A phenylalanine lay exposed on a strand of the target, a ferredoxin from Pseudomonadota, beside a loop that offered a valine, a glycine and several backbone hydrogen-bonding groups. A helical minibinder of 79 residues was set against this surface. All structures and effects on binding described here were computed predictions, not laboratory measurements.

Target sequence: MTTLTPESAQTTMTTMTVMPSGKSYEVATGTTLLKALQSVGEPIKSKCGGEAKCEACHVFVTSGRKTLSKIRPAENEKLDGMVGISSNSRLACQAVLGTEPITVELIA

Starting binder: SRRRLMEEFAELFIRMGRDFGEPKTEKYVRHLLRRGNAEMLIDMMKNVVRRLLRKHPERRREIEEYRRRLDRIAEMLLQ

Here is the predicted structure of the unmutated complex.
């Protein structure tokens, strides 16, 4: 169809800012937040292989959370039973990056 | 001051978590206190209270008493 547009390049990027480190990264849209964090070497854990069954990948998304994929029922149910949940909480393995910049706070 | 109010909120919130067998609450509260994020701290408190009311219906009056004290401090933080 349109061979001259950058949109056919398959690599739309967005900016992920990670706290507390304060670092910003260019990451691919359409990947999970967990994979994006792992790809840039930020210290994020996952115990269940990204199946929304553990709380190890719990993060706070303090800016831009609307760009992330919707919280689906399984993720919502898991979050609802967790200690330390807030309205900004996501399981990084379930959150798919959209096109707007985000800020993610890792929980030590 | 705002910092002192946040510390007072945090101390009470941690005590609530401990009284109801959720000592992990302290880790999250101290994280948010360190970050100075009063809005998230208050939001987290509301989520914890909801869960405690679900898990401990026989201790509802005690949980509500914690909630009322925490809400009073939260009102001062948001002014």
């Amino acid at each position: 169809m349109t061979t001259l547009t950058p949109e056919s390049a398959q690599t739309t990027m967005t900016t992920m800012t990670v706290m507390p480190s304060g670092k910003s990264y260019e990451v691919a849209t359409g990947t999970t937040l967990l994979k994006a964090l792992q790809s840039v070497g930020e210290p994020i854990k996952s115990k269940c292989g990204g199946e929304a069954k553990c709380e190890a990948c719990h993060v706070f998304v303090t800016s831009g959370r609307k760009t992330l994929s919707k919280i689906r029922p399984a993720e919502n149910e898991k979050l609802d039973g967790m200690v330390g949940i807030s309205s900004n909480s996501r399981l990084a393995c379930q959150a798919v990056l959209g096109t707007e910049p985000i800020t993610v706070e890792l929980i030590a | 001051s705002r910092r002192r109010l946040m510390e007072e909120f945090a101390e009470l919130f941690i005590r609530m978590g401990r009284d109801f067998g959720e000592p992990k609450t302290e880790k999250y509260v101290r994280h948010l206190l360190r970050r100075g994020n009063a809005e998230m701290l208050i939001d987290m408190m509301k989520n914890v209270v909801r869960r405690l009311l679900r898990k401990h219906p026989e201790r509802r009056r005690e949980i509500e008493e914690y909630r009322r004290r925490l809400d009073r401090i939260a009102e001062m933080l948001l002014q």

The binder engaged through its second and third helices. Its L32, M40 and M44 gathered around that phenylalanine, target F60, while its Y28 rested against target V83, G84 and I107. Each round altered the working design, the best one found up to that point.

Round 1 changed K to V at position 24, D to H at position 43 and M to Q at position 44, and predicted binding suffered greatly. The original residues had supplied, respectively, a salt bridge to target E55, hydrogen bonds to target S87 and packing against target F60 and G84. The variant could not be placed reliably, so its contacts offered no explanation.

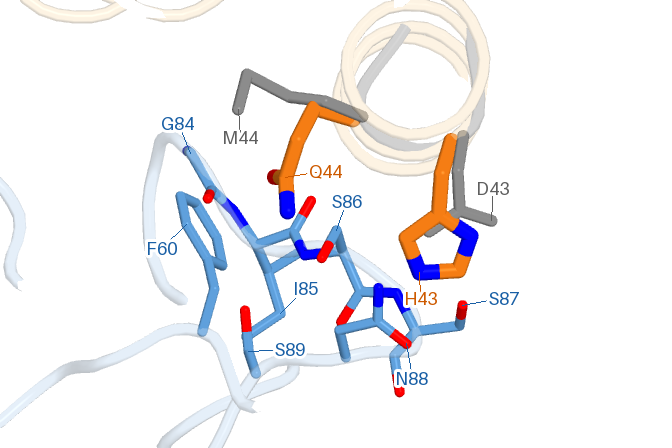
M to Q at position 44 and D to H at position 43 are overlaid on the earlier pose near target F60, G84 and S87, with old side chains gray, new ones orange and target residues blue. In every panel, a dashed line is a polar contact in that particular model; the text goes by what most predictions agree on, which may be fewer bonds.

In round 2, computed affinity following R to M at position 35 turned out higher, and the mutation was kept. The arginine, on the second helix, had formed a salt bridge with target E105 and packed against it. Methionine retained only the packing, suggesting that the charge pair had contributed little, as often happens where water competes for both partners.

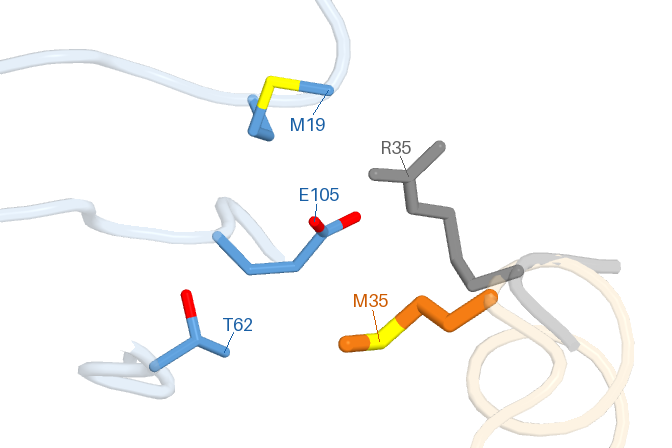
R to M at position 35 is shown with target M19, T62 and E105.

Round 3 brought K to Y at position 27, M to H at position 44 and N to Y at position 47, after which the binder was predicted to hold less tightly. The tyrosines added packing against target I107, A108, S86 and S87. Binder H44, however, gave up target F60 and hydrogen-bonded to the backbone of target I85, while binder D43 and R51 each lost a hydrogen bond. Uncovering the phenylalanine may have outweighed the gains.

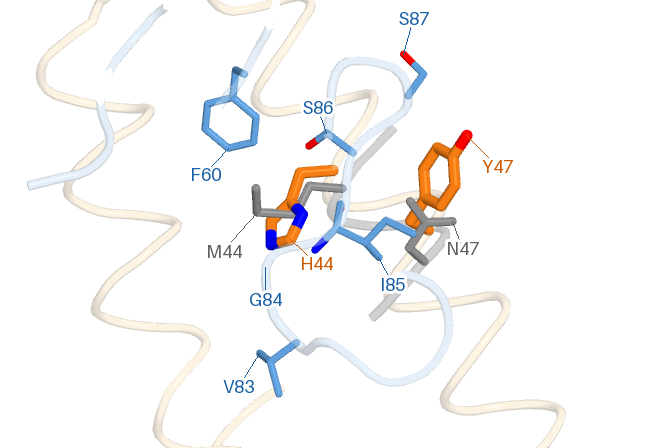
M to H at position 44 and N to Y at position 47 appear beside target F60 and V83 through S87.

Given M to L at position 40, the round 4 variant was expected to fall short of the working design. Leucine, on the third helix, still touched target F60 and also reached N88, but binder D43 lost its hydrogen bond to target S86. A branched side chain may have fitted less comfortably than flexible methionine.

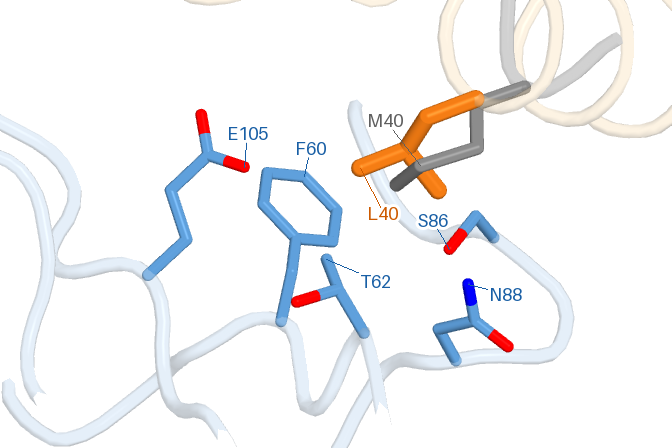
M to L at position 40 is shown near target F60, S86 and N88.

In round 5, the combination of T to F at position 25, Y to R at position 28 and N to M at position 47 was highly detrimental to modelled binding. No dependable pose emerged. Placing a charge where tyrosine had met the nonpolar target V83 and I107 was a plausible cause, though the side chain that had bonded to the backbone of target I85 was also gone.

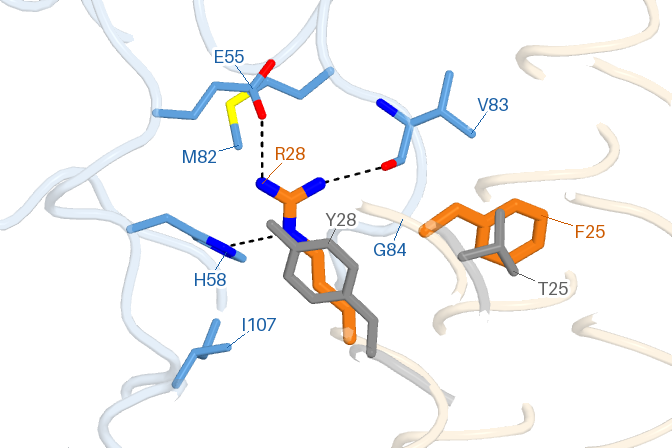
Y to R at position 28 and T to F at position 25 appear with target H58, V83, G84 and I107.

With K to E at position 24, Y to F at position 28 and N to H at position 47 in round 6, predicted binding improved, and all three were carried forward. Position 24 exchanged its salt bridge to target E55 for packing against V83. Phenylalanine preserved the tyrosine's contacts, implying that the hydroxyl was dispensable. Histidine gave up the hydrogen bond to target I85, but lay against I85 and S86 and bonded to S87. The round did not separate these contributions.

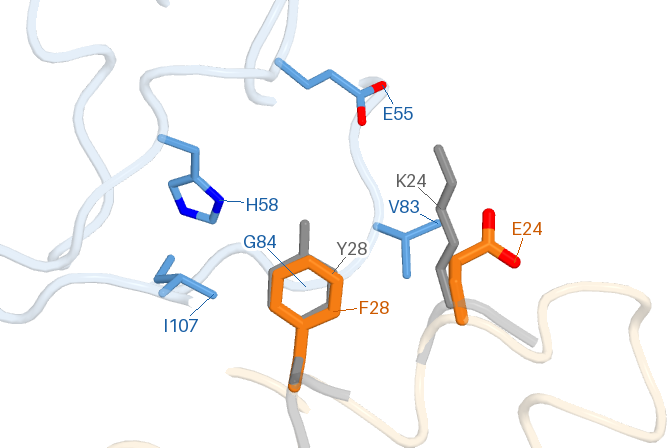
Y to F at position 28 and K to E at position 24 are shown with target E55, V83, G84 and I107.

Modelled affinity following T to F at position 25, in round 7, turned out lower. Threonine had only grazed target V83, whereas the ring packed against it. Meanwhile, binder R51 moved its hydrogen bond from the backbone of target M82 to that of G81, and binder D43 lost packing against target S87. The extra bulk may have nudged the interface out of place.

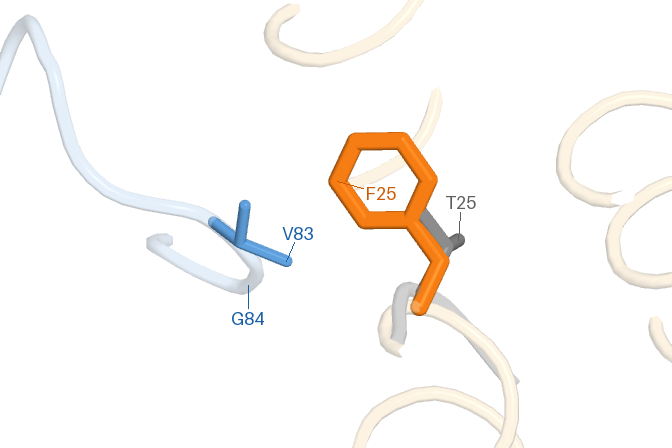
T to F at position 25 appears beside target V83 and G84.

Following T to S at position 25, F to Q at position 28 and R to S at position 54, the round 8 binder was predicted to bind far less tightly. Its placement was too uncertain to interpret. It lacked both the ring that had covered target V83, G84 and I107 and the arginine that had bonded to the backbone of target D80, and either loss could have mattered.

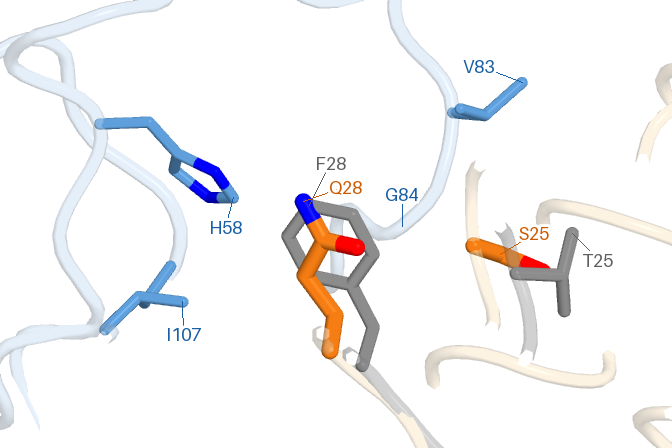
F to Q at position 28 and T to S at position 25 are shown with target H58, V83, G84 and I107.

Given R to M at position 3, F to M at position 13 and V to A at position 48, the round 9 variant was expected to surpass the working design, and it took that place. None of these positions, two on the first helix and one on the third, steadily touched the target before or after. Yet binder F28 gained contact with target H58, and binder R51 with target G81 and M82. The helices may have settled differently, though no single mutation could be credited.

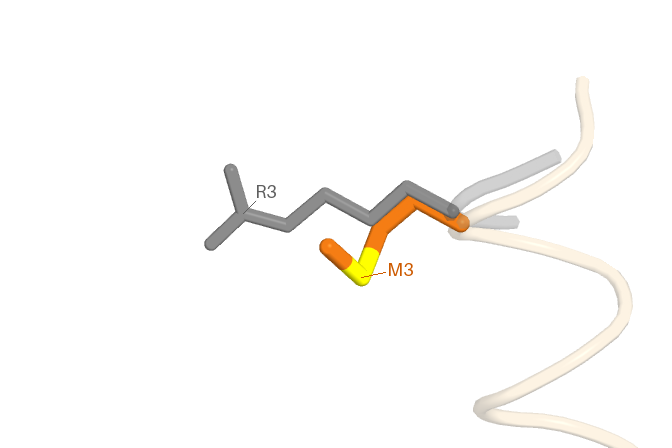
R to M at position 3 is shown with no target residue near enough to draw.

In round 10, H to Y at position 47 was about neutral for predicted binding, and histidine stayed. Tyrosine kept the contacts with target I85 and S86 and replaced the hydrogen bond to S87 with packing. Either ring seemed able to cover this stretch of loop.

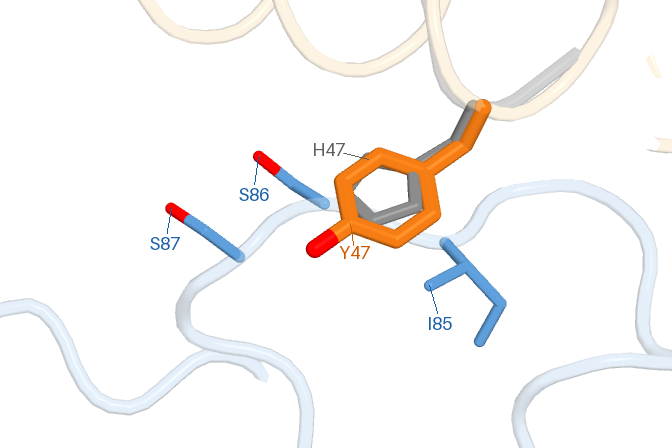
H to Y at position 47 appears alongside target I85, S86 and S87.

When round 11 changed E back to K at position 24, computed binding was essentially unaffected, and glutamate remained. Glutamate had rested on target V83, while lysine only brushed V83 and E55. This indifference to charge suggested that the gain in round 6 owed more to positions 28 or 47.

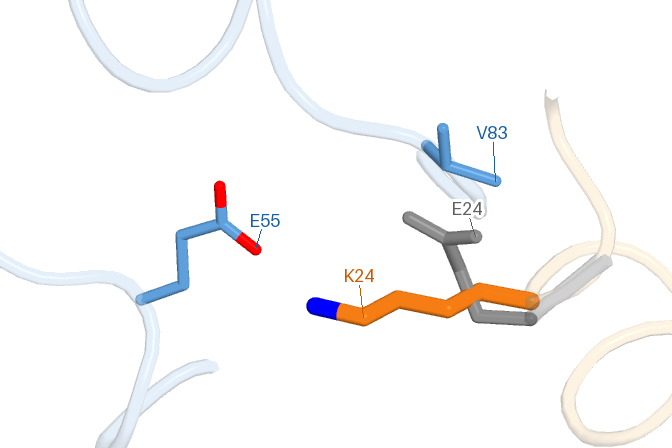
E to K at position 24 is shown with target E55 and V83.

Round 12 combined T to I at position 25, F to V at position 28 and M to F at position 40, and predicted affinity turned out much lower. Binder V28 touched target F60 and G84 but missed H58, V83 and I107. Binder F40 spread over target F60, T62 and S86, while binder M44 lost its hold on F60. A smaller residue at one site and a larger one at another had apparently disturbed the nonpolar center of the interface.

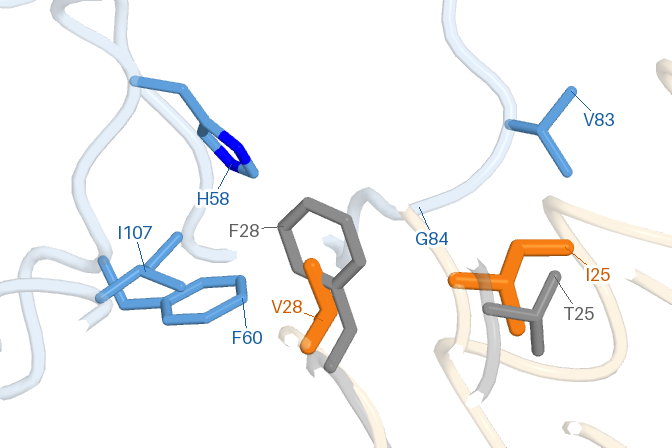
F to V at position 28 and T to I at position 25 appear with target H58, F60, V83 and I107.

Following D to H at position 43, the round 13 binder was predicted to bind about as tightly as the working design, which kept its aspartate. Histidine lay against target S86 and S87 without the aspartate's hydrogen bonds, and binder H47 also lost its bond to S87. New contacts from binder M40 and M44 to the same loop may have compensated.

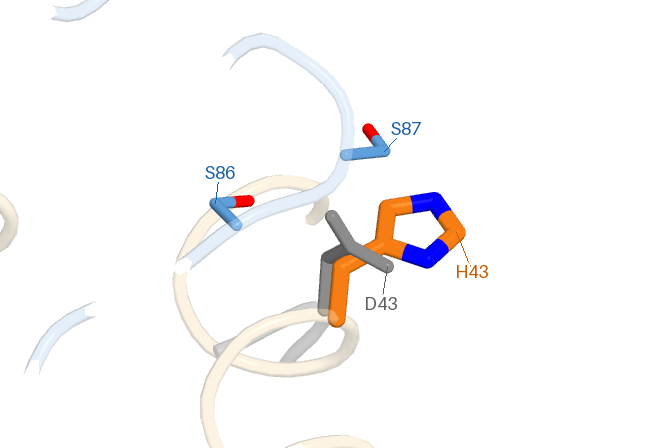
D to H at position 43 is shown beside target S86 and S87.

Given T to M at position 25, R to H at position 51 and R to N at position 54, the round 14 variant was expected to trail the working design. Binder H51 kept only target V83, abandoning G81 and M82, and binder N54 did not reach the backbone of target D80. The shorter side chains probably could not span the gap. Binder M25 also met target V83 while binder E24 and F28 lost it, so crowding was another possibility.

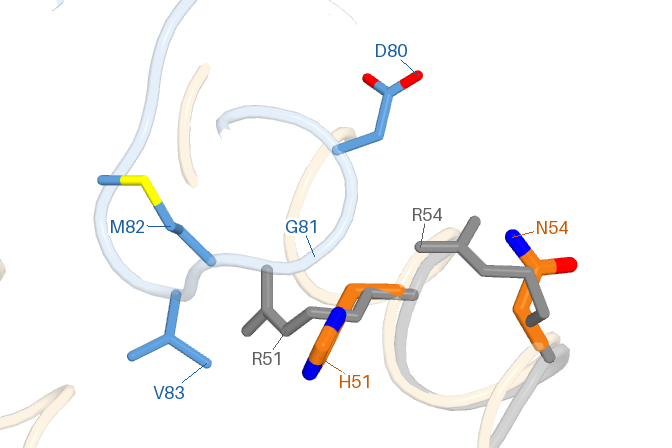
R to H at position 51 and R to N at position 54 appear with target D80 through V83.

In round 15, E to N at position 22, F to I at position 28 and R to P at position 54 were together severely detrimental to computed binding. Position 22, in a binder loop, still touched target V83. Isoleucine, like valine before it, met target F60 and G84 and left H58, V83 and I107. Proline removed the hydrogen bond to target D80 and may also have strained the third helix.

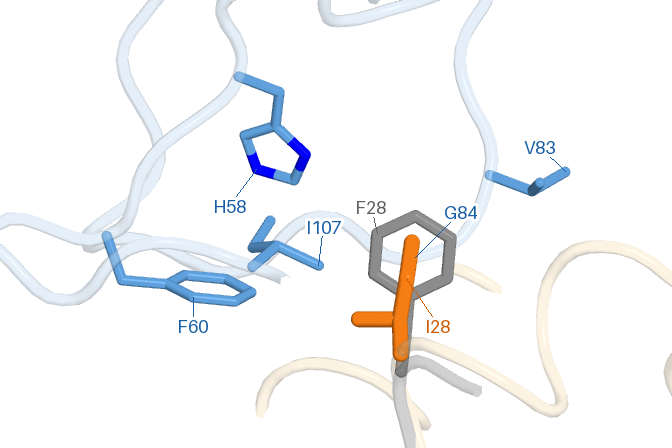
F to I at position 28 is shown with target H58, F60, V83, G84 and I107.

With R to I at position 51 in round 16, predicted binding suffered badly. Isoleucine packed against target D80, G81 and I85, but its side chain could not hydrogen-bond to the backbone of M82. Binder E24 and F28 both lost target V83, and gains that included a salt bridge from binder R50 to target D80 did not make up the difference. The arginine's length and polar tip seemed to help hold the loop in register.

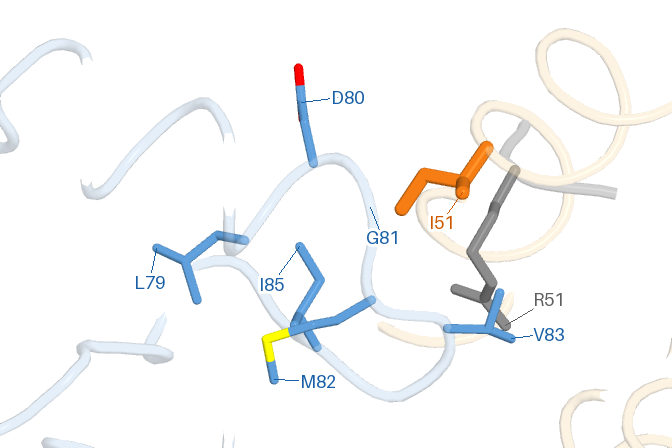
R to I at position 51 appears beside target D80, G81, M82, V83 and I85.

The best design overall came from round 9, retained the mutations of rounds 2 and 6, and was predicted to bind far better than the starting binder, with a confidently modelled interface.

Final binder: SRMRLMEEFAELMIRMGRDFGEPETEKFVRHLLRMGNAEMLIDMMKHAVRRLLRKHPERRREIEEYRRRLDRIAEMLLQ

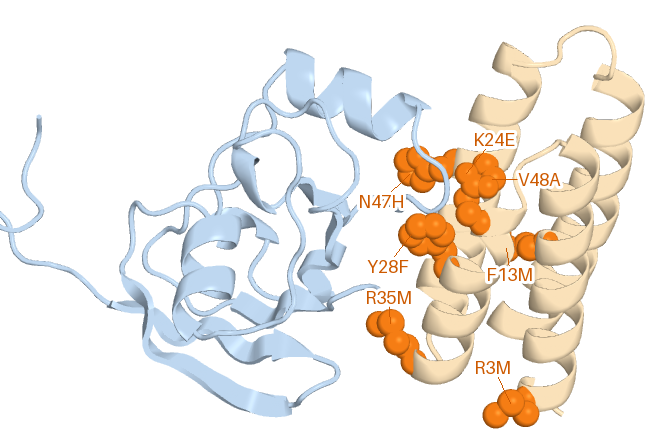
The whole final complex is shown with the target pale blue, the binder pale orange and side chains that differ from the start as orange spheres.

Against this target, the predictions favored a nonpolar center bordered by hydrogen bonds to the loop. On the binder, that meant an aromatic ring at position 28 spanning target H58, V83, G84 and I107, and flexible methionines at positions 40 and 44 joining L32 over target F60. It also meant arginine at position 51 reaching the loop backbone, and methionine in preference to arginine at position 35. Single mutations supported the choices at 35, 40 and 51, whereas those at 28 and 44, and the arginine at 54, rested on combined changes. Position 24 accepted either charge, 43 aspartate or histidine, and 47 histidine or tyrosine, and positions outside the interface were worth varying. The predictions disfavored bulk at 25, nonaromatic residues at 28, leucine at 40, polar residues at 44 and shorter side chains at 51, even when the replacement made new contacts of its own.